The target is a bacterial YdhG-like domain-containing protein.

Target sequence: MMKTSTPAESPDAYVASLSGWQRRQVEALRAAVHEAAPFREEVKWGHLVFFSNGPVLLVRAEETRVLFGFWRGRRLRGIEPRLKGGGKYEMATLHLGPETPLSRDTVIALVKEAAALAATLGDATRVGAS

Starting minibinder sequence: QEYSSYLTEEDMDKIYNFMVSNGYRKATKEVFEKVKRFARENLGVSDEIFDDVEESFLFDRATASLMYALMLSR

Here is the predicted structure of the unmutated complex.
């Protein structure tokens, strides 16, 4: 979807464009992600994407939810069983509402493992998913 | 014709740009079919990668970006 305004020019601008509970959740996730591992952070495809040997995870605010998605999220279900994925592909996403419980420790554990998978297996978008 | 069963980063860029250039702002059945056709015809991507997305796409009508519905189902 094309947003009603110009796409954000930077991750800071993306966050600044948010308000309410979505902004607070995005800020908390963003801080925990950077604490967990080094990433190149960009606004890409309309939301925050964190890169380490290709895209690793995304954070996206929507009207009714915040999405916390991982390109290899299927492999992370042992840490967070609520990760929602589909079909033949490894990508899985956690859907957060304003009251969805998610501890900072769990976020850090997810992100550390996701970064480790990217280091071991390489760019998720250049290898056939299974 | 032989079709890919996954999306590369380049594929995602092209799908996103296709949606932006056509002003597709809401996830509807019509938009989803156009995105699937675009991906098949221009990117060599199998319709099958969208199978699980189609159900999620229909229930996630608040989503502003069709691209992210596709990503969420992979």
């Amino acid at each position: 979807m094309m947003k009603t305004s110009t796409p954000a020019e930077s991750p800071d601008a993306y966050v600044a464009s948010l308000s309410g509970w979505q902004r607070r959740q995005v800020e908390a996730l963003r801080a925990a992600v950077h604490e967990a591992a080094p990433f190149r952070e960009e606004v890409k495809w309309g939301h925050l994407v964190f890169f380490s040997n290709g895209p690793v995870l995304l954070v996206r605010a929507e009207e009714t939810r915040v999405l916390f998605g991982f390109w290899r999220g299927r492999r992370l279900r042992g840490i967070e069983p609520r990760l929602k994925g589909g079909g033949k592909y490894e990508m899985a996403t956690l859907h957060l509402g304003p009251e969805t419980p998610l501890s900072r420790d769990t976020v850090i554990a997810l992100v550390k493992e996701a970064a480790a998978l990217a280091a071991t297996l390489g760019d998720a978008t250049r290898v056939g998913a299974s | 014709q032989e079709y890919s069963s996954y999306l590369t980063e380049e594929d995602m860029d092209k799908i996103y740009n296709f949606m932006v250039s056509n002003g597709y702002r809401k996830a509807t059945k019509e938009v989803f079919e156009k995105v699937k056709r675009f991906a098949r015809e221009n990117l060599g991507v199998s319709d099958e990668i969208f199978d699980d997305v189609e159900e999620s796409f229909l229930f996630d009508r608040a989503t502003a970006s069709l691209m992210y519905a596709l990503m969420l189902s992979r």

The structures and binding effects described here all come from computation, not from experiment.

The first variant makes two edits to the binder, Val20→Ile and Tyr68→Phe, and is predicted to be neutral. Position 20, in helix 1, has no stable contact with the target before or after. Tyr68, in helix 4, rests against target Trp45 and His47 and hydrogen-bonds to the histidine. Phenylalanine lacks the hydroxyl for that bond, and as the binder shifts, the packing goes too. These contacts seem dispensable in the starting design, which remains the baseline, the best design so far on which each variant is built.

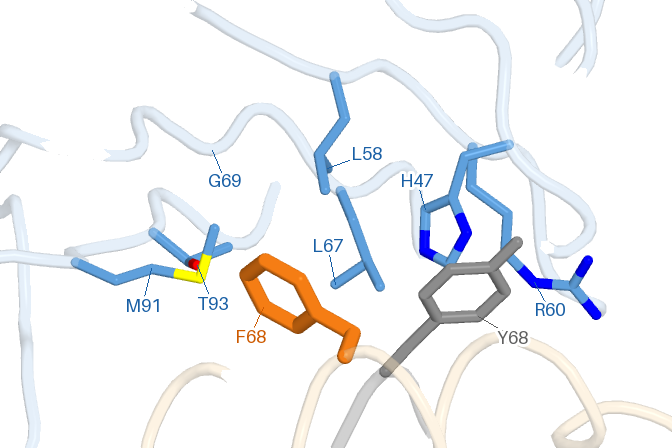
Tyr68→Phe near target His47, Leu58, Leu67 and Thr93, with the old side chain in gray, the new one in orange and target residues in blue. Dashes in these pictures mark polar contacts in a single prediction; the text follows the consensus of the predictions, so the two can differ.

Asp52→Glu, in helix 3, is computed to make little difference. The aspartate lies against target Gly86, whereas the glutamate, one methylene longer, meets target Lys88 and Tyr89 in a shifted pose. One loop contact appears to be traded for others of similar worth, and the edit is not kept.

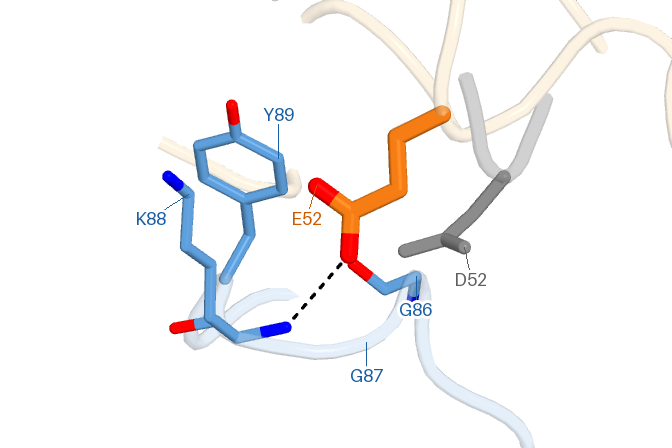
Asp52→Glu beside the target segment from Gly86 to Tyr89.

Pairing Asp52→Ser with Tyr68→Leu leaves predicted binding about the same. The binder again moves, the small serine only grazes target Tyr89, and the leucine retains none of the tyrosine's contacts with target Trp45 and His47. Neither position looks like an anchor in the starting arrangement, and the baseline stands.

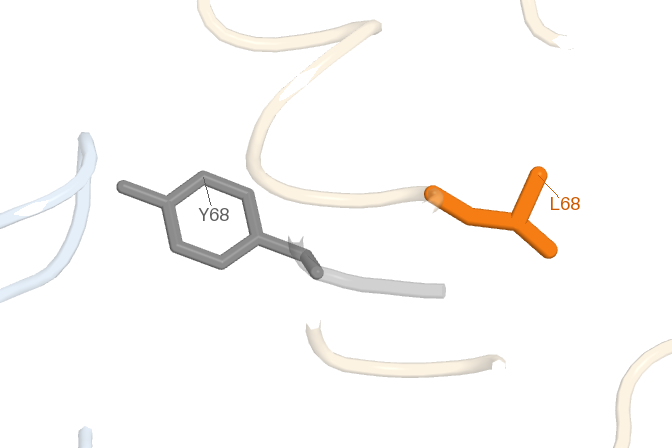
Tyr68→Leu, with the old binder overlaid on the new pose and no target residue near enough to draw.

Tyr16→Arg with Glu48→Asp is predicted to be strongly deleterious. In the baseline, Tyr16 of helix 1 lies against target Trp45, while Glu48 of helix 3 only brushes target Lys88 and Tyr89. The variant cannot be placed reliably on the target, so its contacts are unknown. Replacing the tryptophan's aromatic partner with a flexible, charged chain is a plausible cause, though the two edits are not separated.

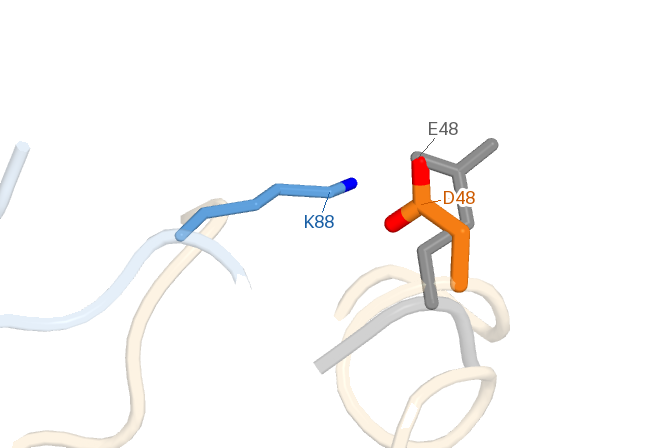
Glu48→Asp near target Lys88, with the variant superimposed on the baseline pose.

Combining Tyr16→Arg with Met19→Leu is predicted to diminish binding sharply. Met19, also in helix 1, has no lasting contact to lose, and again no dependable pose emerges. The edit shared with the previous variant is Tyr16→Arg, which strengthens the inference that a ring against target Trp45 matters. Neither pair is carried forward.

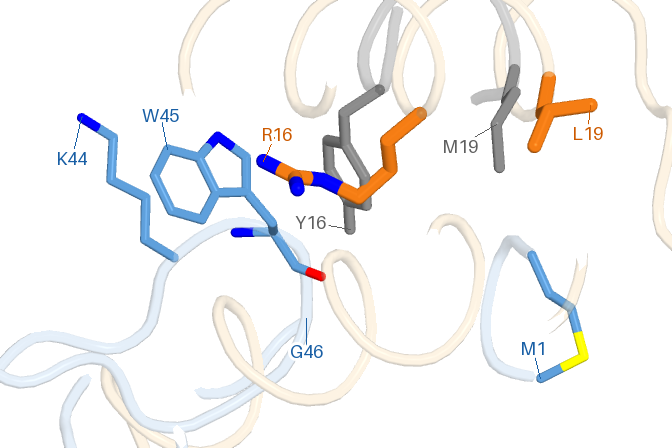
Tyr16→Arg and Met19→Leu with target Met1, Lys44, Trp45 and Gly46, the variant superimposed on the baseline pose.

Ala62→Asp together with Arg74→Gln is computed to be highly favorable. Ala62, in the loop before helix 4, has no regular partner, but aspartate there forms a salt bridge with target Arg60. At the binder's C-terminus, glutamine only skims target Tyr89, against which the arginine packed. The whole pose also shifts: binder Asp52 gains a hydrogen bond to target Tyr89, binder Ala64 settles on target Gly46, binder Arg61 approaches the like-charged target Arg65, and binder Tyr68 stops packing against target Trp45 and His47. The new charge pair is an attractive explanation, but the credit belongs to the two edits jointly. Both enter the baseline.

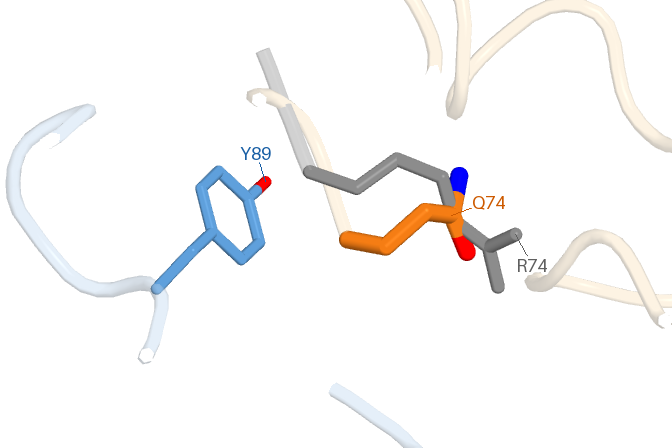
Arg74→Gln beside target Tyr89, with the old binder overlaid on the new pose.

The helix 4 edits Ala64→Leu and Ser73→Glu are predicted to be very deleterious. Ala64 fits against target Gly46 and Arg60, whereas leucine makes only glancing contact with target Thr4, Trp45 and Arg60. Glu73 packs more fully against target Tyr89 than serine does, but binder Asp52 loses its hydrogen bond to that tyrosine. Leucine may be too bulky for so close an approach to the target backbone, although the glutamate could also contribute. Both edits are dropped.

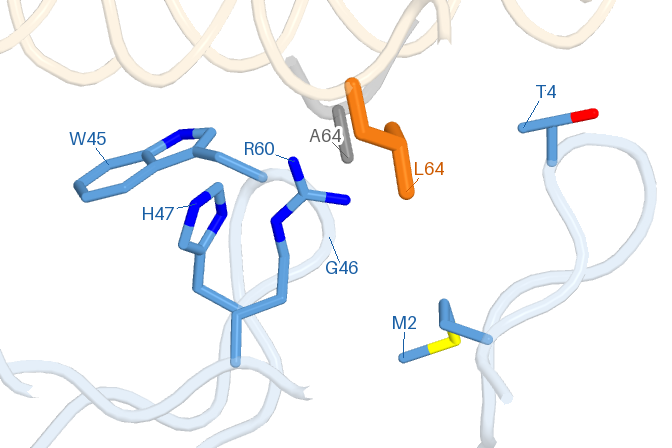
Ala64→Leu among target Thr4, Trp45, Gly46 and Arg60.

With Phe57→Gln and Asp62→Gln, the variant is computed to be strongly unfavorable. Loop position 57 has no persistent target contact in either form. Gln62 is polar but uncharged, and the salt bridge to target Arg60 disappears. The binder moves, separating its Tyr68 from target Leu67 and its Met71 from target Trp45. This fits the idea that the negative charge at position 62 holds the pose, and the baseline keeps it.

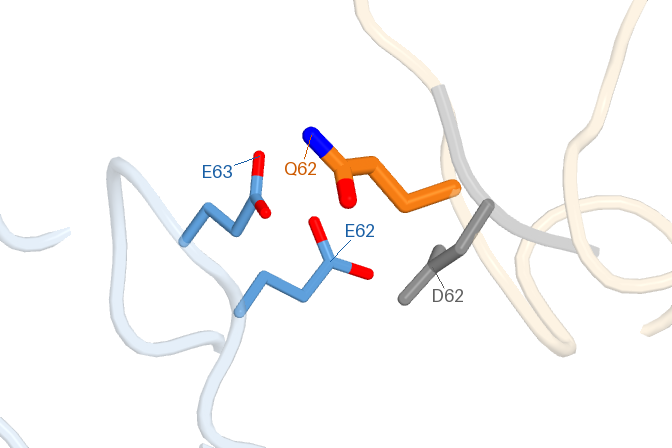
Asp62→Gln near target Glu62 and Glu63, with the old binder overlaid on the new pose.

Glu9→Asp plus Phe57→Arg is predicted to diminish binding greatly. Glu9, in helix 1, forms a salt bridge with target Lys44 and lies against target Trp45, despite the nearby negative charge of target Asp123. The shorter aspartate still touches Trp45 and adds a backbone hydrogen bond to it, but loses the salt bridge. Binder Tyr16 gains contact with target Pro7, while Arg57 finds no stable partner. Reach may matter as much as charge at position 9, though an indirect effect of the arginine is possible. The baseline is unchanged.

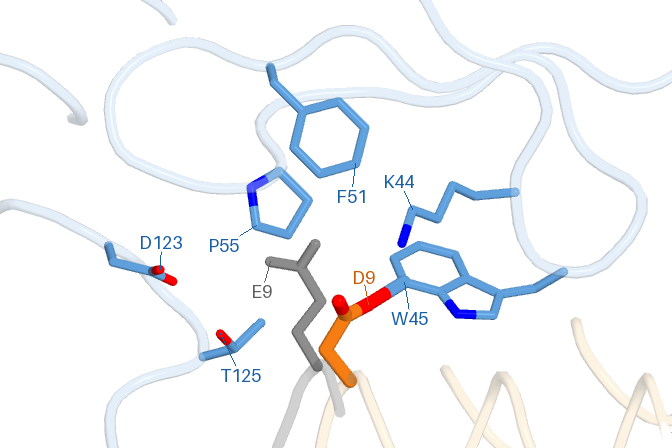
Edit Glu9→Asp with target Lys44, Trp45 and Asp123.

Arg25→Lys with Tyr68→Ile is computed to be unfavorable. The lysine gives up the loop arginine's faint contact with target Thr4 and Ser5. In the present pose, Tyr68 packs against target Leu67 and Thr93 and hydrogen-bonds to the threonine. Isoleucine offers nonpolar contact with target Leu58 and Leu67 but cannot make that bond, and binder Met71 loses touch with target His47. The tyrosine, replaceable in the starting pose, may matter more in its new surroundings. Neither edit is retained.

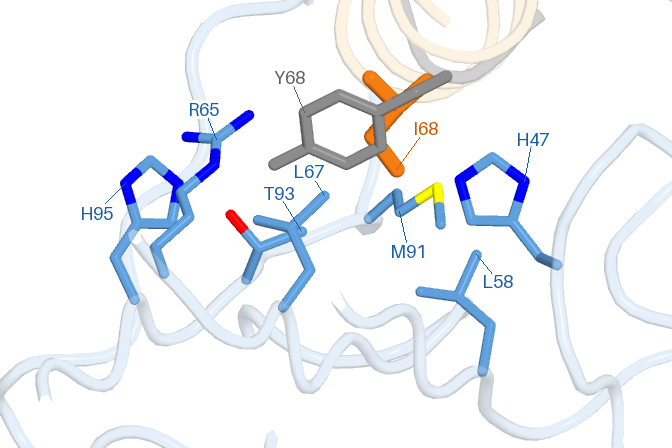
Tyr68→Ile among target Leu58, Leu67, Thr93 and His95.

On its own, Arg61→Lys is predicted to boost binding. This loop residue sits near target Arg65, and either side chain places one positive charge close to another. Lysine's smaller charged group may be easier to accommodate there, but the contacts do not explain the gain. Lys61 joins Asp62 and Gln74 in the baseline.

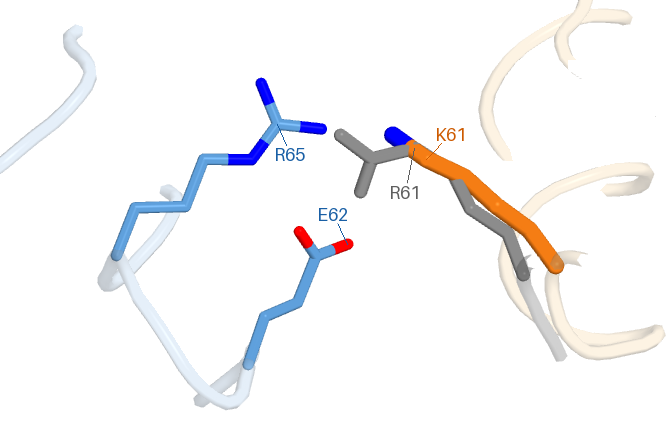
Arg61→Lys near target Glu62 and Arg65.

The variant carrying Leu7→Glu and Met71→Phe is predicted to be highly deleterious. Met71, in helix 4, nestles among target Trp45, His47, Trp71 and Met91, and phenylalanine holds none of these contacts. A rigid ring probably cannot follow a surface to which flexible methionine adapts. Loop residue 7 exchanges a light touch on target Thr125 for packing against target Tyr89, and may share the responsibility. Binder Ala64 and Ser65 gain contacts with target Arg60, apparently too little to compensate, and the variant is set aside.

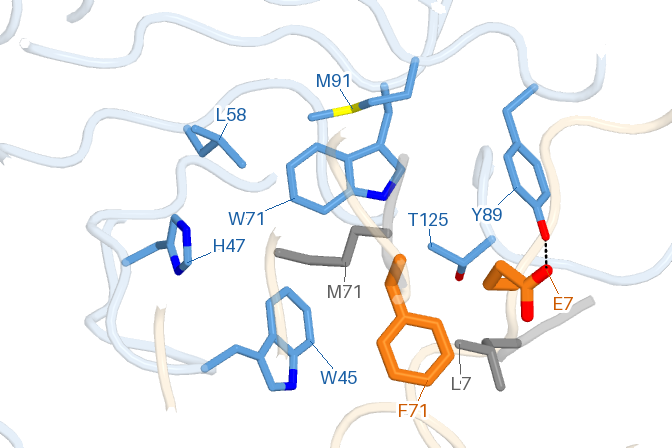
Met71→Phe and Leu7→Glu with target Trp45, His47, Trp71, Tyr89, Met91 and Thr125.

For Asp52→Ala, the predicted effect is neutral. Removing the carboxylate removes the hydrogen bond to target Tyr89 and leaves no regular contact. Such a bond may be worth little because water can satisfy both partners. Asp52 stays, although its tolerance echoes the glutamate and serine variants.

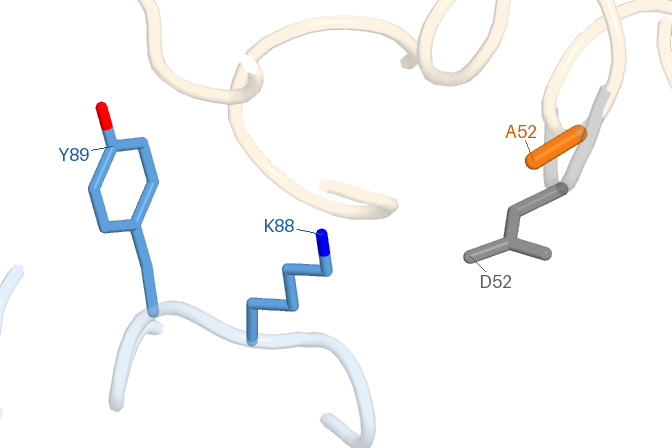
Asp52→Ala beside target Lys88 and Tyr89.

Together, Met12→Ile and Ala64→Gly are computed to be very unfavorable. In helix 1, isoleucine still lies against target Trp45, as methionine does. Glycine loses the alanine's contact with target Gly46 and scarcely reaches target Arg60. Elsewhere, binder Leu72 leaves target Met91 and binder Asp60 nears the like-charged target Glu62, although binder Ser65 and Gln74 gain contacts. Glycine may both leave a gap and loosen helix 4, but the branched isoleucine could also be costly. The baseline takes neither.

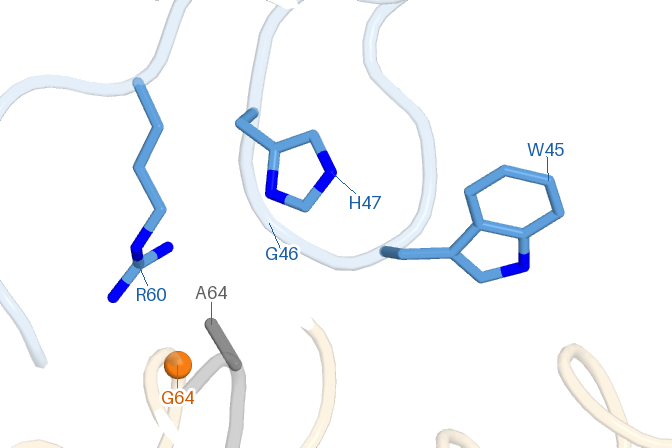
Ala64→Gly with target Trp45, Gly46, His47 and Arg60.

Glu9→Met with Tyr16→Lys is predicted to diminish binding severely. No trustworthy pose is found, so only the old contacts can guide interpretation. Methionine cannot replace the salt bridge to target Lys44, and lysine offers no ring to target Trp45. The result agrees with the earlier variants at these helix 1 positions, and both edits are discarded.

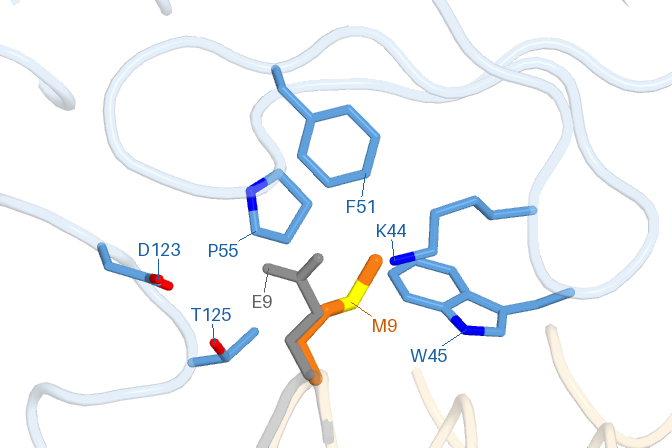
Glu9→Met near target Lys44, Trp45 and Asp123, with the variant superimposed on the baseline pose.

The single edit Met71→Leu is predicted to be deleterious. Leucine keeps contact with target Trp71 and Met91 but loses target Trp45 and His47. Binder Ala64 gains packing against target Arg60, and binder Leu72 a backbone hydrogen bond with target Gly87, without making up the difference. Since both side chains are hydrophobic, methionine's longer, unbranched shape is the likely advantage, and it is retained.

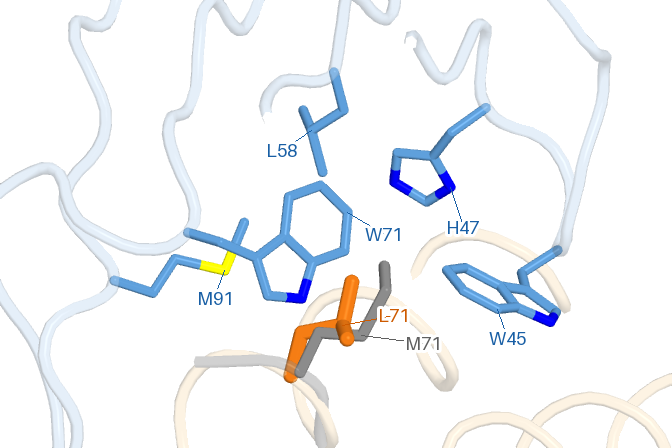
Met71→Leu among target Trp45, His47, Leu58, Trp71 and Met91.

Introducing Met12→Arg and Tyr68→Arg is computed to be strongly unfavorable. In the baseline, Met12 rests on target Trp45, and Tyr68 packs against target Leu67 and Thr93 while hydrogen-bonding to Thr93 and His95. The variant has no reliable placement. Burying positive charge at two packing sites is probably expensive, though the cost cannot be assigned to either one. The baseline holds.

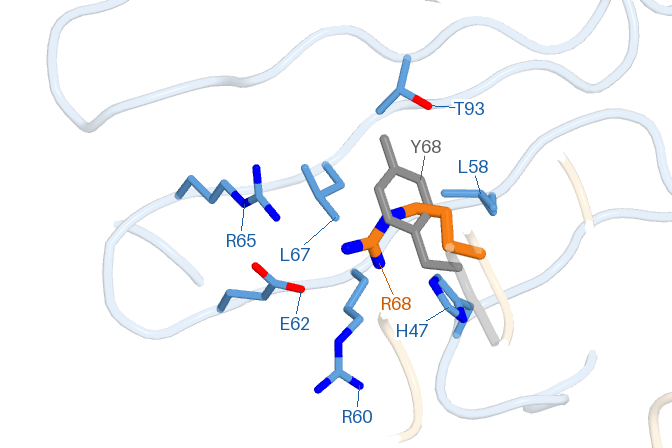
Tyr68→Arg with target His47, Arg60, Arg65, Leu67 and Thr93.

Leu58→Asp with Ser73→Thr is predicted to be beneficial. Loop position 58 has no stable target contact either way, and threonine lies against target Tyr89 just as serine does. Farther off, binder Tyr16 gains contact with target Pro7. The aspartate might suit the loop better, or threonine's extra methyl might improve packing, but the contacts do not settle the cause. Both edits are kept.

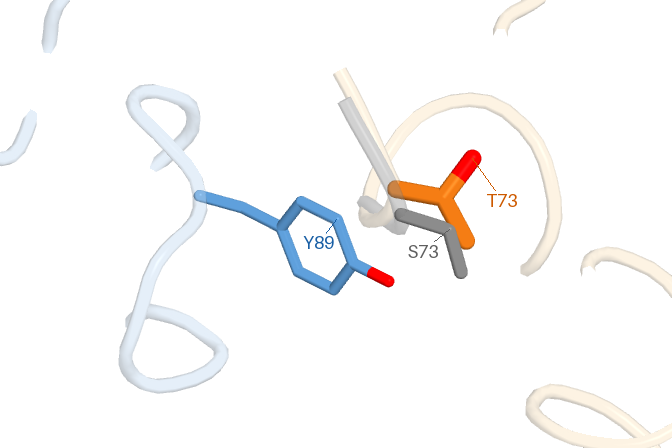
Ser73→Thr beside target Tyr89.

The best design overall carries Leu58→Asp, Arg61→Lys, Ala62→Asp, Ser73→Thr and Arg74→Gln. Its interface is modelled with confidence, and it is predicted to bind far better than the start.

Final sequence: QEYSSYLTEEDMDKIYNFMVSNGYRKATKEVFEKVKRFARENLGVSDEIFDDVEESFDFDKDTASLMYALMLTQ

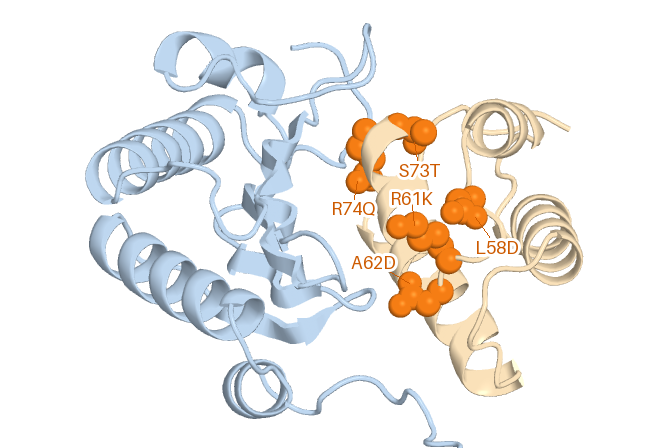
The whole final complex, with the target in pale blue, the binder in pale orange and the side chains that differ from the start as orange spheres.

The predictions favor a binder that holds this target with helix 1, helix 4 and the loop leading into helix 4. Helix 1 gathers around target Lys44 and Trp45. Binder Glu9 and Asp13 pair with the lysine, while Met12 and Tyr16 cover the tryptophan. The preferred pattern appears to be a long acidic side chain at 9, a flexible nonpolar one at 12 and an aromatic one at 16, although the evidence comes from paired edits.

In the binder's loop, the predictions favor aspartate at 62, facing target Arg60, and lysine over arginine at 61, near target Arg65. In helix 4 they favor a small alanine at 64 against target Gly46, a tyrosine at 68 that can hydrogen-bond to target Thr93 and His95, and a methionine at 71 spanning target Trp45, His47, Leu58, Trp71 and Met91. Binder Thr73 rests on target Tyr89, and Gln74 hydrogen-bonds to target Trp71 and, through its backbone, to target Glu90 and Met91, though neither is tested alone.

The changes to avoid, as far as the computed results show, are positive charge at binder positions 12, 16 or 68, a shorter or uncharged residue at 9, loss of the acid at 62, leucine or glycine at 64, and a ring or branch at 71. Binder position 52, by contrast, accepts several side chains with little predicted effect on binding.